# An antibody Fv against a Rhodococcus PIN domain protein

The site on this Rhodococcus PIN domain-containing protein mixes nonpolar helix surface with glutamates and exposed loop backbone. A binder has to cover the greasy parts while giving any polar group it buries a partner to replace water.

Target sequence: MPIRAVLDAPALTPPRVRDVLLALAEDALYRPYWSDGIVAEVERRLPAHMSRPARDFLFAELDTAFPEARVTWPATVLREVPYVSDPRDAHLTAVALFAQADVVVTTDVALARSLERSGVEPQTPDAFVAYVLDADPRRSVRVLHRMARRRWLRPGEELADAALRARLAAWARAALGDNSADLLAADPP

Starting Fv: VH: QVQLVESGAEVKKPGSSVKVSCKASGGTFRFLSLSWVRQAPGQGPEWMGGIIPLVNSAKYAPKFQGRVTITADDFAGTVYMELSSLRSEDTAMYYCAKNGNLTSVYYMEVWGKGTTVTVSS VL: QSVLTQPPSVSAAPGQKVTISCSGSSSSTDMPRLSWYQQLPGTAPKLLIYDADERPSGIPDRFSGSKSGTSATLGITGLQTGDEADYYCGTPERISRKPFVFGGGTKLTVL

Here is the predicted structure of the unmutated complex.
């Protein structure tokens, strides 16, 4: 069974990080989960100049591609979540429980420490993407190369596989971290 | 702080089923994460499955999938493990344990004393 | 389990140090969140080490753990006759997608 991961709003907000995470999920290399609260926070973080139709299209595409990802639970559960001082921890703990998630993907260090105290495993996007790459390197790299050629290159731009690998690794080092970048630089094919 | 007590020893015939209980106290039951582990005589422990009572969701080791059912009764503060189609190799000590984390099984920090299930004709 | 390999036995004299190894049975086994358990004769297993090198409250510091890649070690110093037991490693193995597996165990004899 693929790993089950809650994607926190900071992981879903940067467009290219989102592209990477969702491309891997679309090929079933892991199962993504979120909530109404996470989606609302993503919407609040989107650029102020992004049009309303573009915002609506983004979220409609997420629901179409990942119909099982949006997790719900009874309203009373948040009052019963194990003691936490951060309301965001209580929310993510509930999402993780009802998604039966293995991890919560987030960049927030203070929240990650709080999640660990609640018994919920946090991972950075770098650690998580590296996990997925390492579990199935050939398939993962193929998925990301296809996504990048479709979404990150200009129309008509062509790059050899080695050049694309170097570009992805450079982007990952800046945007994710060394773990993902090192794996992307070492093209398995 | 959390204490786990399994039900009493049982002797069963081949082909029958056994249902072992584990009463948990000293914590908020529905937010526990619990495992069942067995250990045949002279052998190492073997993880069978686990449950999170809040969501009543159980996971099973592939070896036991289809023969084991793990359930929780929040009112009674009790988890049950039922093993069907018993065979002589199911003779073992059966433990319940509290996992140290909530959403995945990373380690088992509190163990019951265990209960024996003997399968003989 | 065939996934985690431990030596079947080790021995040392009282007061000495012993190490017990645990290794993945394939080069891709990472052993995430590795834990160690002590089982005294006739008793349930007891958690000694979690997350490869962390001790729960009540475990003396003469028990230590370390891990490098696919190999891990439990160290016991100042051996006592009461340390004579079976010792197991365990992990939620990432690659095989198994929820949790134990090693085959190591019997420690204190001579």
């Amino acid at each position: 069974m693929p790993i089950r991961a809650v994607l926190d709003a900071p992981a879903l907000t940067p467009p290219r990080v989102r592209d990477v995470l969702l491309a891997l999920a679309e090929d079933a290399l892991y199962r993504p989960y979120w909530s109404d609260g996470i989606v609302a926070e993503v919407e609040r973080r989107l650029p102020a100049h992004m049009s309303r139709p573009a915002r609506d299209f983004l979220f409609a595409e997420l629901d179409t591609a990942f119909p099982e990802a949006r997790v719900t639970w009874p309203a009373t559960v948040l009052r019963e979540v194990p003691y936490v001082s951060d309301p965001r921890d209580a929310h993510l703990t509930a999402v993780a429980l009802f998604a039966q998630a293995d991890v919560v993907v987030t960049t927030d260090v203070a929240l990650a420490r709080s999640l660990e105290r609640s018994g919920v495993e946090p991972q950075t996007p770098d650690a998580f993407v590296a996990y997925v790459l390492d579990a199935d390197p050939r398939r993962s790299v193929r998925v990301l190369h296809r996504m990048a050629r479709r979404r990150w290159l200009r129309p008509g731009e062509e790059l050899a596989d080695a050049a694309l690998r170097a570009r992805l690794a450079a982007w990952a080092r800046a945007a994710l971290g060394d773990n993902s970048a090192d794996l992307l630089a070492a093209d398995p094919p | 702080q959390v204490q786990l007590v399994e039900s009493g020893a049982e002797v069963k015939k081949p082909g029958s089923s056994v249902k072992v209980s584990c009463k948990a106290s000293g914590g908020t039951f529905r937010f526990l994460s619990l495992s069942w582990v067995r250990q045949a005589p002279g052998q190492g422990p073997e993880w069978m499955g686990g449950i999170i009572p809040l969501v009543n969701s159980a996971k099973y080791a592939p070896k036991f999938q289809g023969r084991v059912t793990i359930t929780a009764d929040d009112f009674a503060g009790t988890v049950y493990m039922e093993l069907s189609s018993l065979r002589s190799e199911d003779t073992a000590m059966y433990y319940c344990a509290k996992n140290g984390n909530l959403t995945s099984v990373y380690y088992m920090e509190v163990w019951g004393k265990g209960t024996t299930v003997t399968v003989s004709s | 389990q065939s996934v985690l390999t431990q030596p079947p036995s080790v021995s040392a004299a009282p007061g000495q140090k012993v190490t017990i190894s645990c290794s993945g049975s394939s080069s891709s086994t990472d052993m995430p969140r590795l834990s160690w358990y002590q089982q005294l004769p006739g008793t349930a297993p007891k958690l000694l080490i979690y997350d490869a090198d962390e001790r729960p409250s009540g475990i003396p510091d003469r028990f230590s753990g370390s891990k490098s890649g696919t190999s891990a070690t439990l160290g016991i110093t100042g051996l006592q006759t009461g340390d004579e037991a079976d010792y197991y490693c365990g992990t939620p193995e990432r690659i095989s997608r198994k929820p949790f597996v134990f090693g085959g165990g190591t019997k420690l004899t204190v001579l």

All structures and binding effects described here are computed, not measured. H: and L: mark the antibody's heavy and light chains, each numbered sequentially, and residues without a prefix belong to the target.

At the start, H:Phe31 lies against Glu80, Val81 and Pro82, while H:Ile52, H:Val55 and H:Leu102 gather around Leu97. H:Arg30 forms a salt bridge with Glu80, and L:Arg33 with Glu121.

## H:threonine 103 to valine and L:arginine 97 to tyrosine

Predicted affinity rises, and both substitutions are kept. In CDR-H3, H:Thr103 rests on Ala96, whereas valine reaches Leu97 and Val120. Trading a hydroxyl for a methyl plausibly suits these nonpolar neighbours. L:Tyr97 gives up the arginine's contacts with Met1, Ile3 and Tyr131 and only grazes Asp102. Elsewhere, H:Tyr106 gains a hydrogen bond to the Glu121 backbone and L:Arg33 a salt bridge with Glu116. Neither substitution can be credited alone.

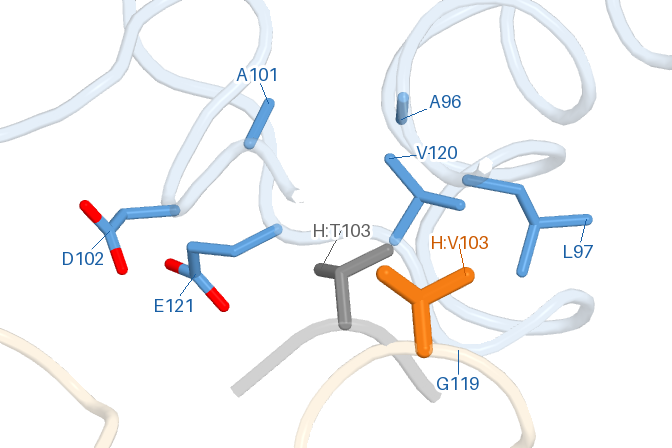
H:threonine 103 to valine near Ala96, Leu97 and Val120, with the old side chain gray, the new one orange and target residues blue. Only one of the repeated predictions is pictured each time, with dashes for its possible hydrogen bonds; the discussion ignores those that don't recur across predictions.

## H:serine 104 to aspartate and L:arginine 94 to tyrosine

Computed binding goes down sharply, and the pair is dropped. H:Ser104 makes a backbone-to-backbone hydrogen bond with Gly119, while L:Arg94 in CDR-L3 only brushes Tyr131. The variant has no reliable pose. Aspartate may be repelled by Asp102 and Glu121, but the tyrosine could also be responsible.

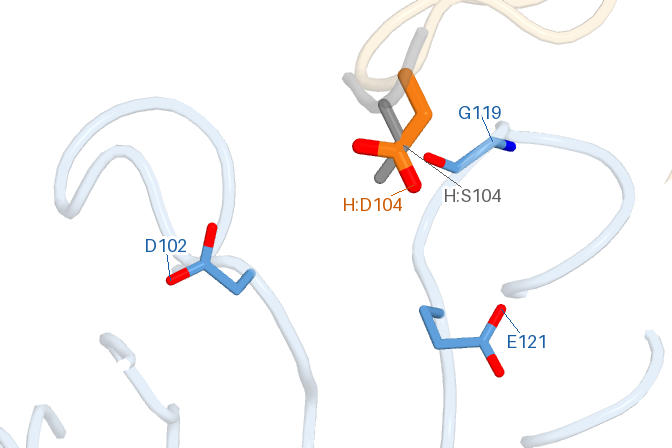
H:serine 104 to aspartate, with Asp102, Gly119 and Glu121.

## H:valine 55 to isoleucine and H:serine 104 to tyrosine

This variant comes out far behind in the prediction and is discarded. H:Val55 in CDR-H2 normally sits against Leu97 and Phe98, and H:Ser104 against the Gly119 backbone. With both enlarged, the complex cannot be placed with confidence. Crowding is a possible cause, especially from the aromatic ring.

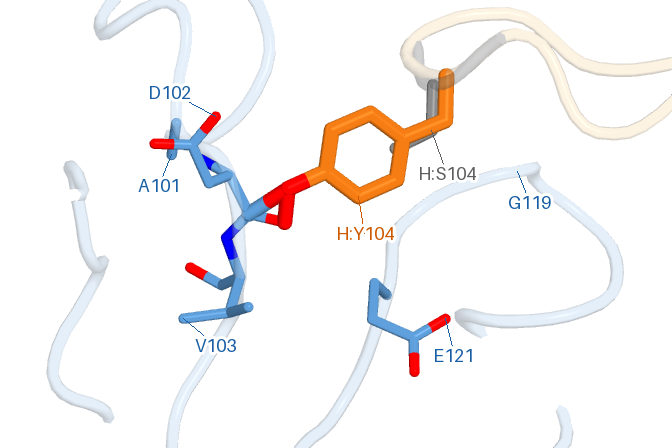
H:serine 104 to tyrosine, with Asp102, Gly119 and Glu121.

## L:serine 96 to phenylalanine

Predicted affinity holds about level, so serine stays. It hardly reaches Asp102 from CDR-L3, whereas the ring covers Ile3, Asp102 and Val103. That gain may be cancelled by losses elsewhere: H:Tyr106 loses its bond to the Glu121 backbone, and L:Ile95 leaves Tyr131.

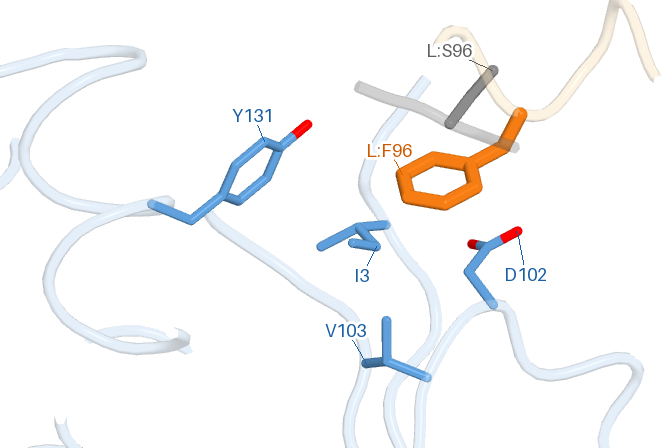
L:serine 96 to phenylalanine, with Ile3, Asp102, Val103 and Tyr131.

## H:serine 104 to threonine

The modelled interface is about as good as before, and the substitution is not adopted. Threonine only skims Asp102, Gly119 and Glu121, and the backbone bond to Gly119 disappears, as does the one from H:Tyr106 to the Glu121 backbone. A small, neutral side chain seems tolerable here even without those bonds.

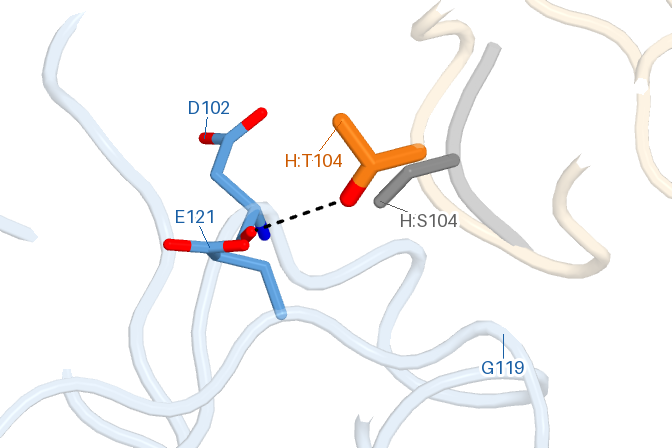
H:serine 104 to threonine, with Asp102, Gly119 and Glu121.

## H:threonine 28 to lysine, L:glutamate 54 to lysine and L:tyrosine 97 to arginine

Computed binding goes up, making this the best design so far. H:Lys28 in CDR-H1 just reaches Glu80, where threonine had no lasting contact. Neither L:Lys54 in CDR-L2 nor the restored L:Arg97 touches the target steadily in this model, though H:Leu54 now meets Phe98. Each substitution adds positive charge, which may suit the acidic site, but their shares cannot be separated.

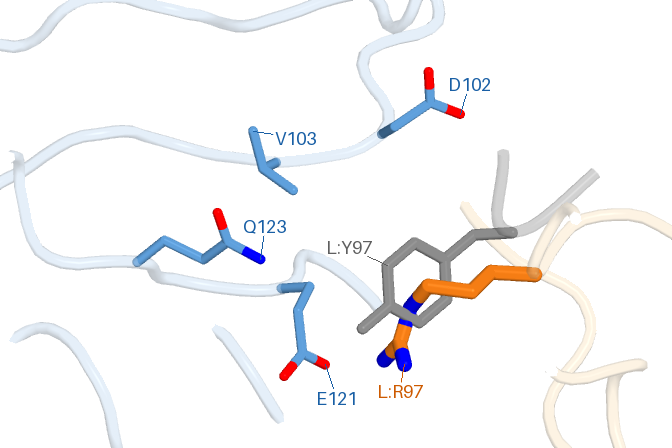
L:tyrosine 97 to arginine, with Asp102, Glu121 and Gln123.

## H:glutamate 109 to arginine

The variant falls behind in the prediction, so glutamate remains. This CDR-H3 residue has only a glancing contact with Tyr83, and arginine finds no steady partner. The contacts do not explain the decline, but positive charge is evidently not favored everywhere.

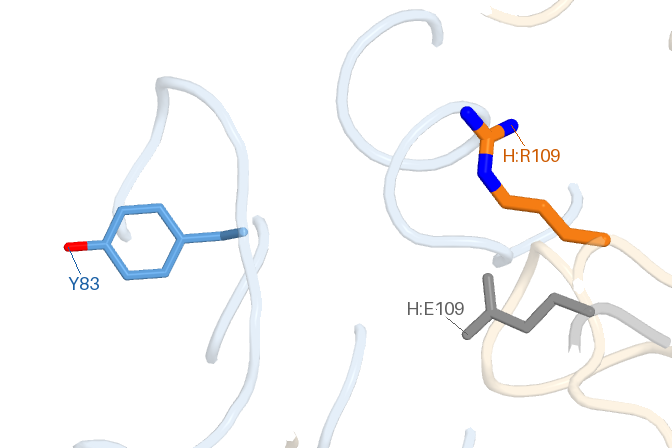
H:glutamate 109 to arginine, with Tyr83.

## H:serine 57 to alanine

This substitution is expected to help and is carried forward. In CDR-H2, serine both touches Gln100 and hydrogen-bonds to it, while alanine keeps only the packing. The bond may not have repaid the cost of taking water away from the hydroxyl.

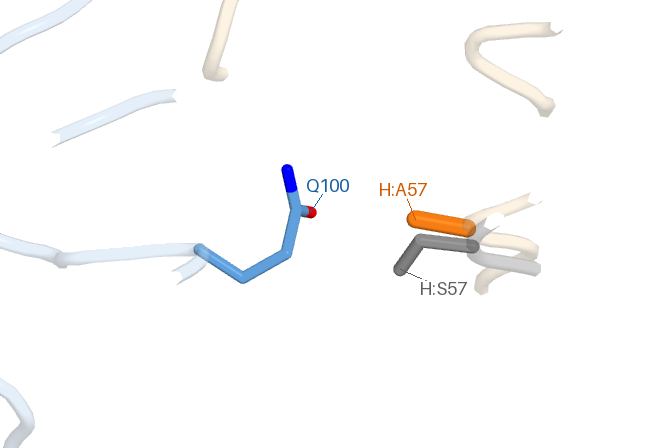
H:serine 57 to alanine, with Gln100.

## H:valine 55 to isoleucine, H:tyrosine 106 to arginine and L:arginine 97 to tyrosine

Predicted affinity falls, and none of these is kept. H:Tyr106 hydrogen-bonds to Glu121 and the Gly119 backbone, whereas arginine forms salt bridges with Glu116 and Glu121. H:Ile55 extends to Gln100, and L:Tyr97 settles on Met1. Meanwhile H:Lys98 and H:Leu102 lose Tyr83, and H:Ser104 loses its backbone bond to Gly119. The new charge pairs may not make up for a less well seated CDR-H3.

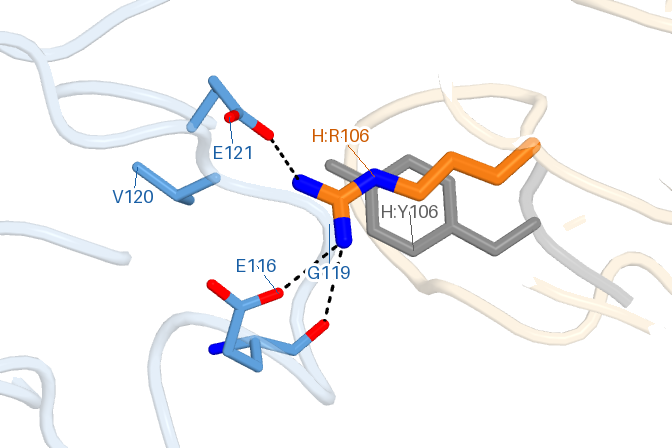
H:tyrosine 106 to arginine, with Glu116, Gly119 and Glu121.

## H:leucine 54 to isoleucine

The modelled interface improves, and isoleucine joins the best design so far. Both isomers lie against Phe98, so the contacts show no clear reason. Branching closer to the backbone might fit the ring better or steady CDR-H2.

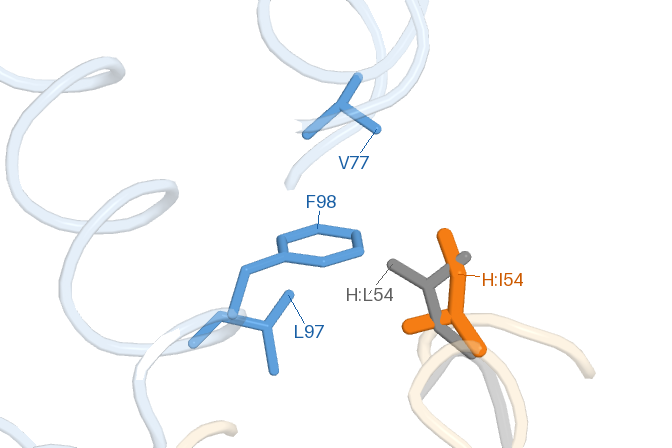
H:leucine 54 to isoleucine, with Val77, Leu97 and Phe98.

## H:valine 55 to phenylalanine

Computed binding drops steeply, so valine stays. Its contact with Leu97 and Phe98 gives way to a complex with no dependable pose. Since isoleucine can still pack here, the likely problem is the bulk and rigidity of the ring.

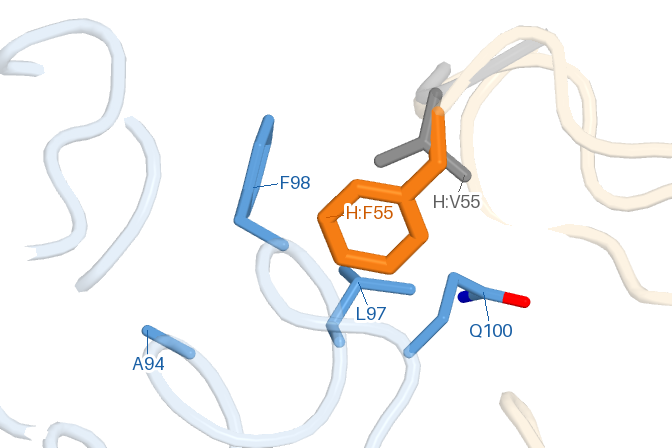
H:valine 55 to phenylalanine, overlaid on the earlier design's pose, with Leu97, Phe98 and Gln100.

## H:leucine 102 to phenylalanine, H:tyrosine 106 to phenylalanine and L:serine 96 to alanine

Together these are expected to hurt badly, and they are set aside. H:Phe102 keeps leucine's contacts with Pro82, Leu97 and the Ser118 backbone, and adds Tyr83. H:Phe106 stays on Gly119 but lacks the hydroxyl that bonded to Glu121. Neither side chain at L:96 has a steady contact. H:Phe31 also slips off Val81, and H:Ala57 off Gln100. The missing hydroxyl and a shift caused by the larger H:102 are both plausible causes.

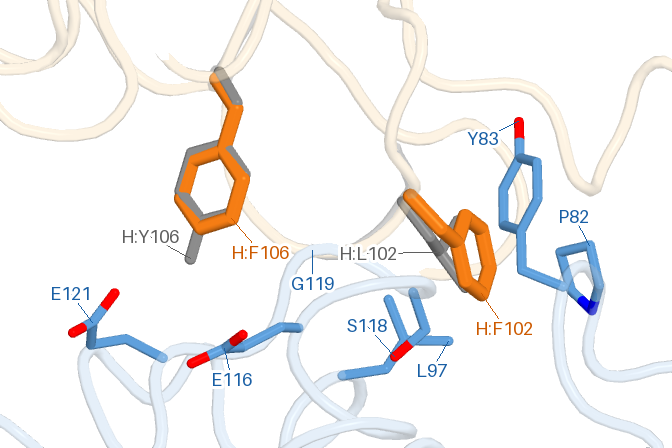
H:leucine 102 and H:tyrosine 106, each to phenylalanine, with Pro82, Tyr83, Leu97 and Glu121.

## H:leucine 102 to proline and L:serine 96 to asparagine

The pair ends up far behind in the prediction and is not retained. Proline touches Tyr83 but loses Pro82, Leu97 and the bond to Ser118. The neighbouring H:Val103 and H:Ser104 lose their backbone bonds to Ser118 and Gly119 too. Proline has no amide hydrogen and restricts the backbone, so it probably disrupts this pairing. L:Asn96, like serine, stays clear of the target.

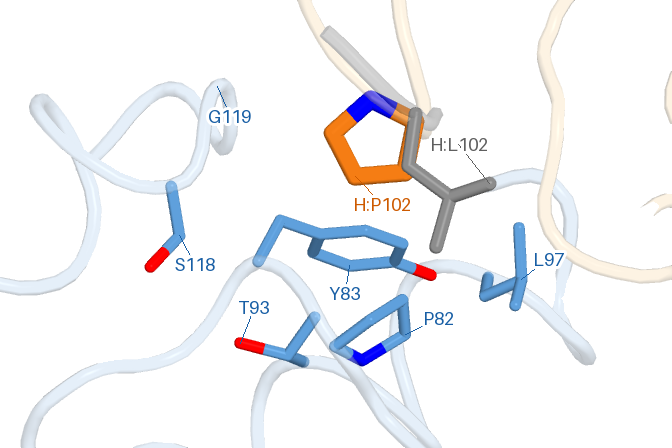
H:leucine 102 to proline, with Pro82, Tyr83, Leu97 and Ser118.

## H:asparagine 101 to leucine and H:tyrosine 106 to aspartate

The modelled interface deteriorates severely, and both are dropped. H:Leu101 keeps asparagine's contact with Gly119 but not with Arg117. H:Asp106 loses both Gly119 and Glu121, perhaps because a short, acidic side chain is a poor match for nearby glutamates. The bonds from H:Lys98 to Tyr83 and from H:Ser104 to Gly119 also go.

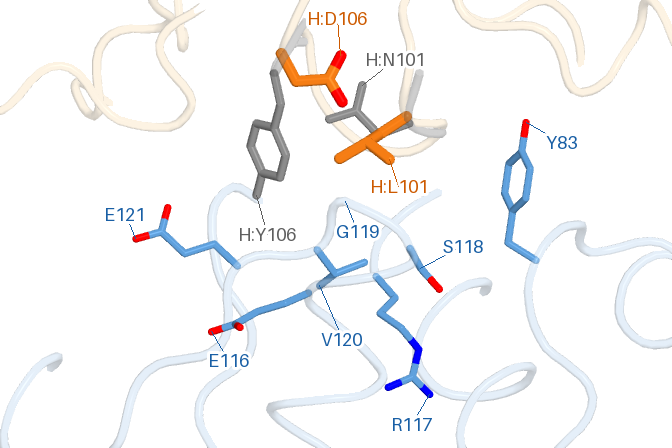
H:asparagine 101 to leucine and H:tyrosine 106 to aspartate, with Arg117, Gly119 and Glu121.

## H:phenylalanine 31 to isoleucine

Computed binding goes down, so phenylalanine is retained. Its ring spans Val77, Glu80, Val81 and Pro82 from CDR-H1, while isoleucine reaches only Pro82. H:Ile54 moves from Phe98 toward Val77 and Glu80, and H:Ala57 loses Gln100. This patch appears to need a broad side chain.

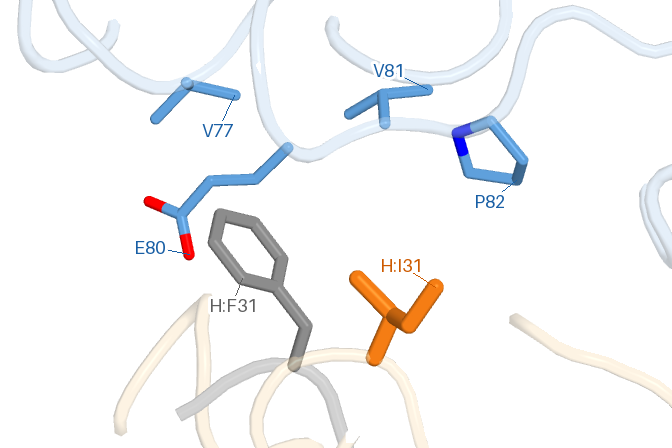
H:phenylalanine 31 to isoleucine, with Val77, Glu80, Val81 and Pro82.

## H:valine 55 to isoleucine, L:proline 32 to glycine and L:arginine 33 to tyrosine

Predicted affinity falls a long way, and the variant is discarded. L:Arg33 in CDR-L1 bridges Glu116 and Glu121, whereas tyrosine merely grazes Glu121. A salt bridge that L:Lys54 has by now formed with Glu116 is lost as well. H:Ile55 again adds Gln100, and L:Gly32, like proline, has no steady contact but may loosen the loop. The lost charge pairing is a likely cause, though it is not isolated.

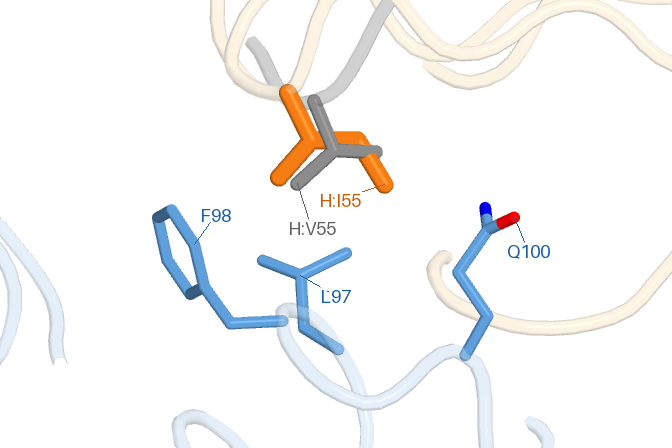
H:valine 55 to isoleucine, with Leu97, Phe98 and Gln100.

## The final design

The best design overall carries H:Lys28, H:Ile54, H:Ala57, H:Val103 and L:Lys54. It comes out far ahead of the start in the prediction, with moderate confidence in its modelled interface.

Final Fv: VH: QVQLVESGAEVKKPGSSVKVSCKASGGKFRFLSLSWVRQAPGQGPEWMGGIIPIVNAAKYAPKFQGRVTITADDFAGTVYMELSSLRSEDTAMYYCAKNGNLVSVYYMEVWGKGTTVTVSS VL: QSVLTQPPSVSAAPGQKVTISCSGSSSSTDMPRLSWYQQLPGTAPKLLIYDADKRPSGIPDRFSGSKSGTSATLGITGLQTGDEADYYCGTPERISRKPFVFGGGTKLTVL

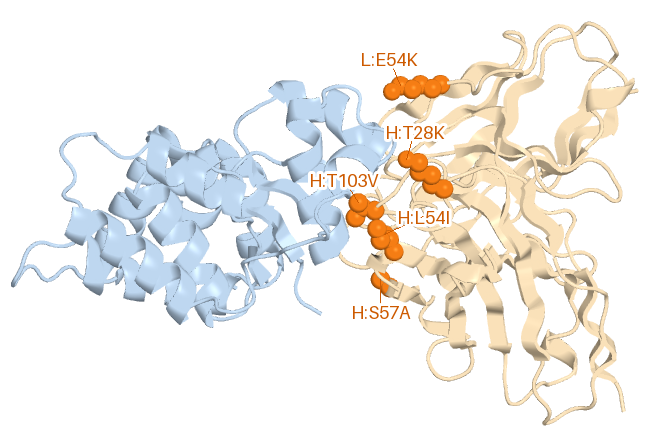
The final complex, with the target pale blue, the binder pale orange and side chains that differ from the start as orange spheres.

## What this target wants from a binder

The predictions favor compact nonpolar side chains over Ala96, Leu97, Phe98 and Val120, supplied by H:Ile52, H:Ile54, H:Val55, H:Leu102 and H:Val103. They prefer alanine to serine at H:57, against Gln100, and a broad aromatic ring at H:31, over Val77 and Glu80 to Pro82.

In the favored models, H:102 to H:104 pair with the backbone of Ser118 and Gly119, with a small, neutral residue at H:104. Glu116 and Glu121 are served by positive charge at L:33 and L:54 and by the hydroxyl of H:Tyr106.

The predictions argue against phenylalanine at H:55, isoleucine at H:31 and arginine at H:109. On the weaker evidence of combined substitutions, they also disfavor proline or phenylalanine at H:102, bulk or negative charge at H:104, and replacing H:Tyr106 or L:Arg33.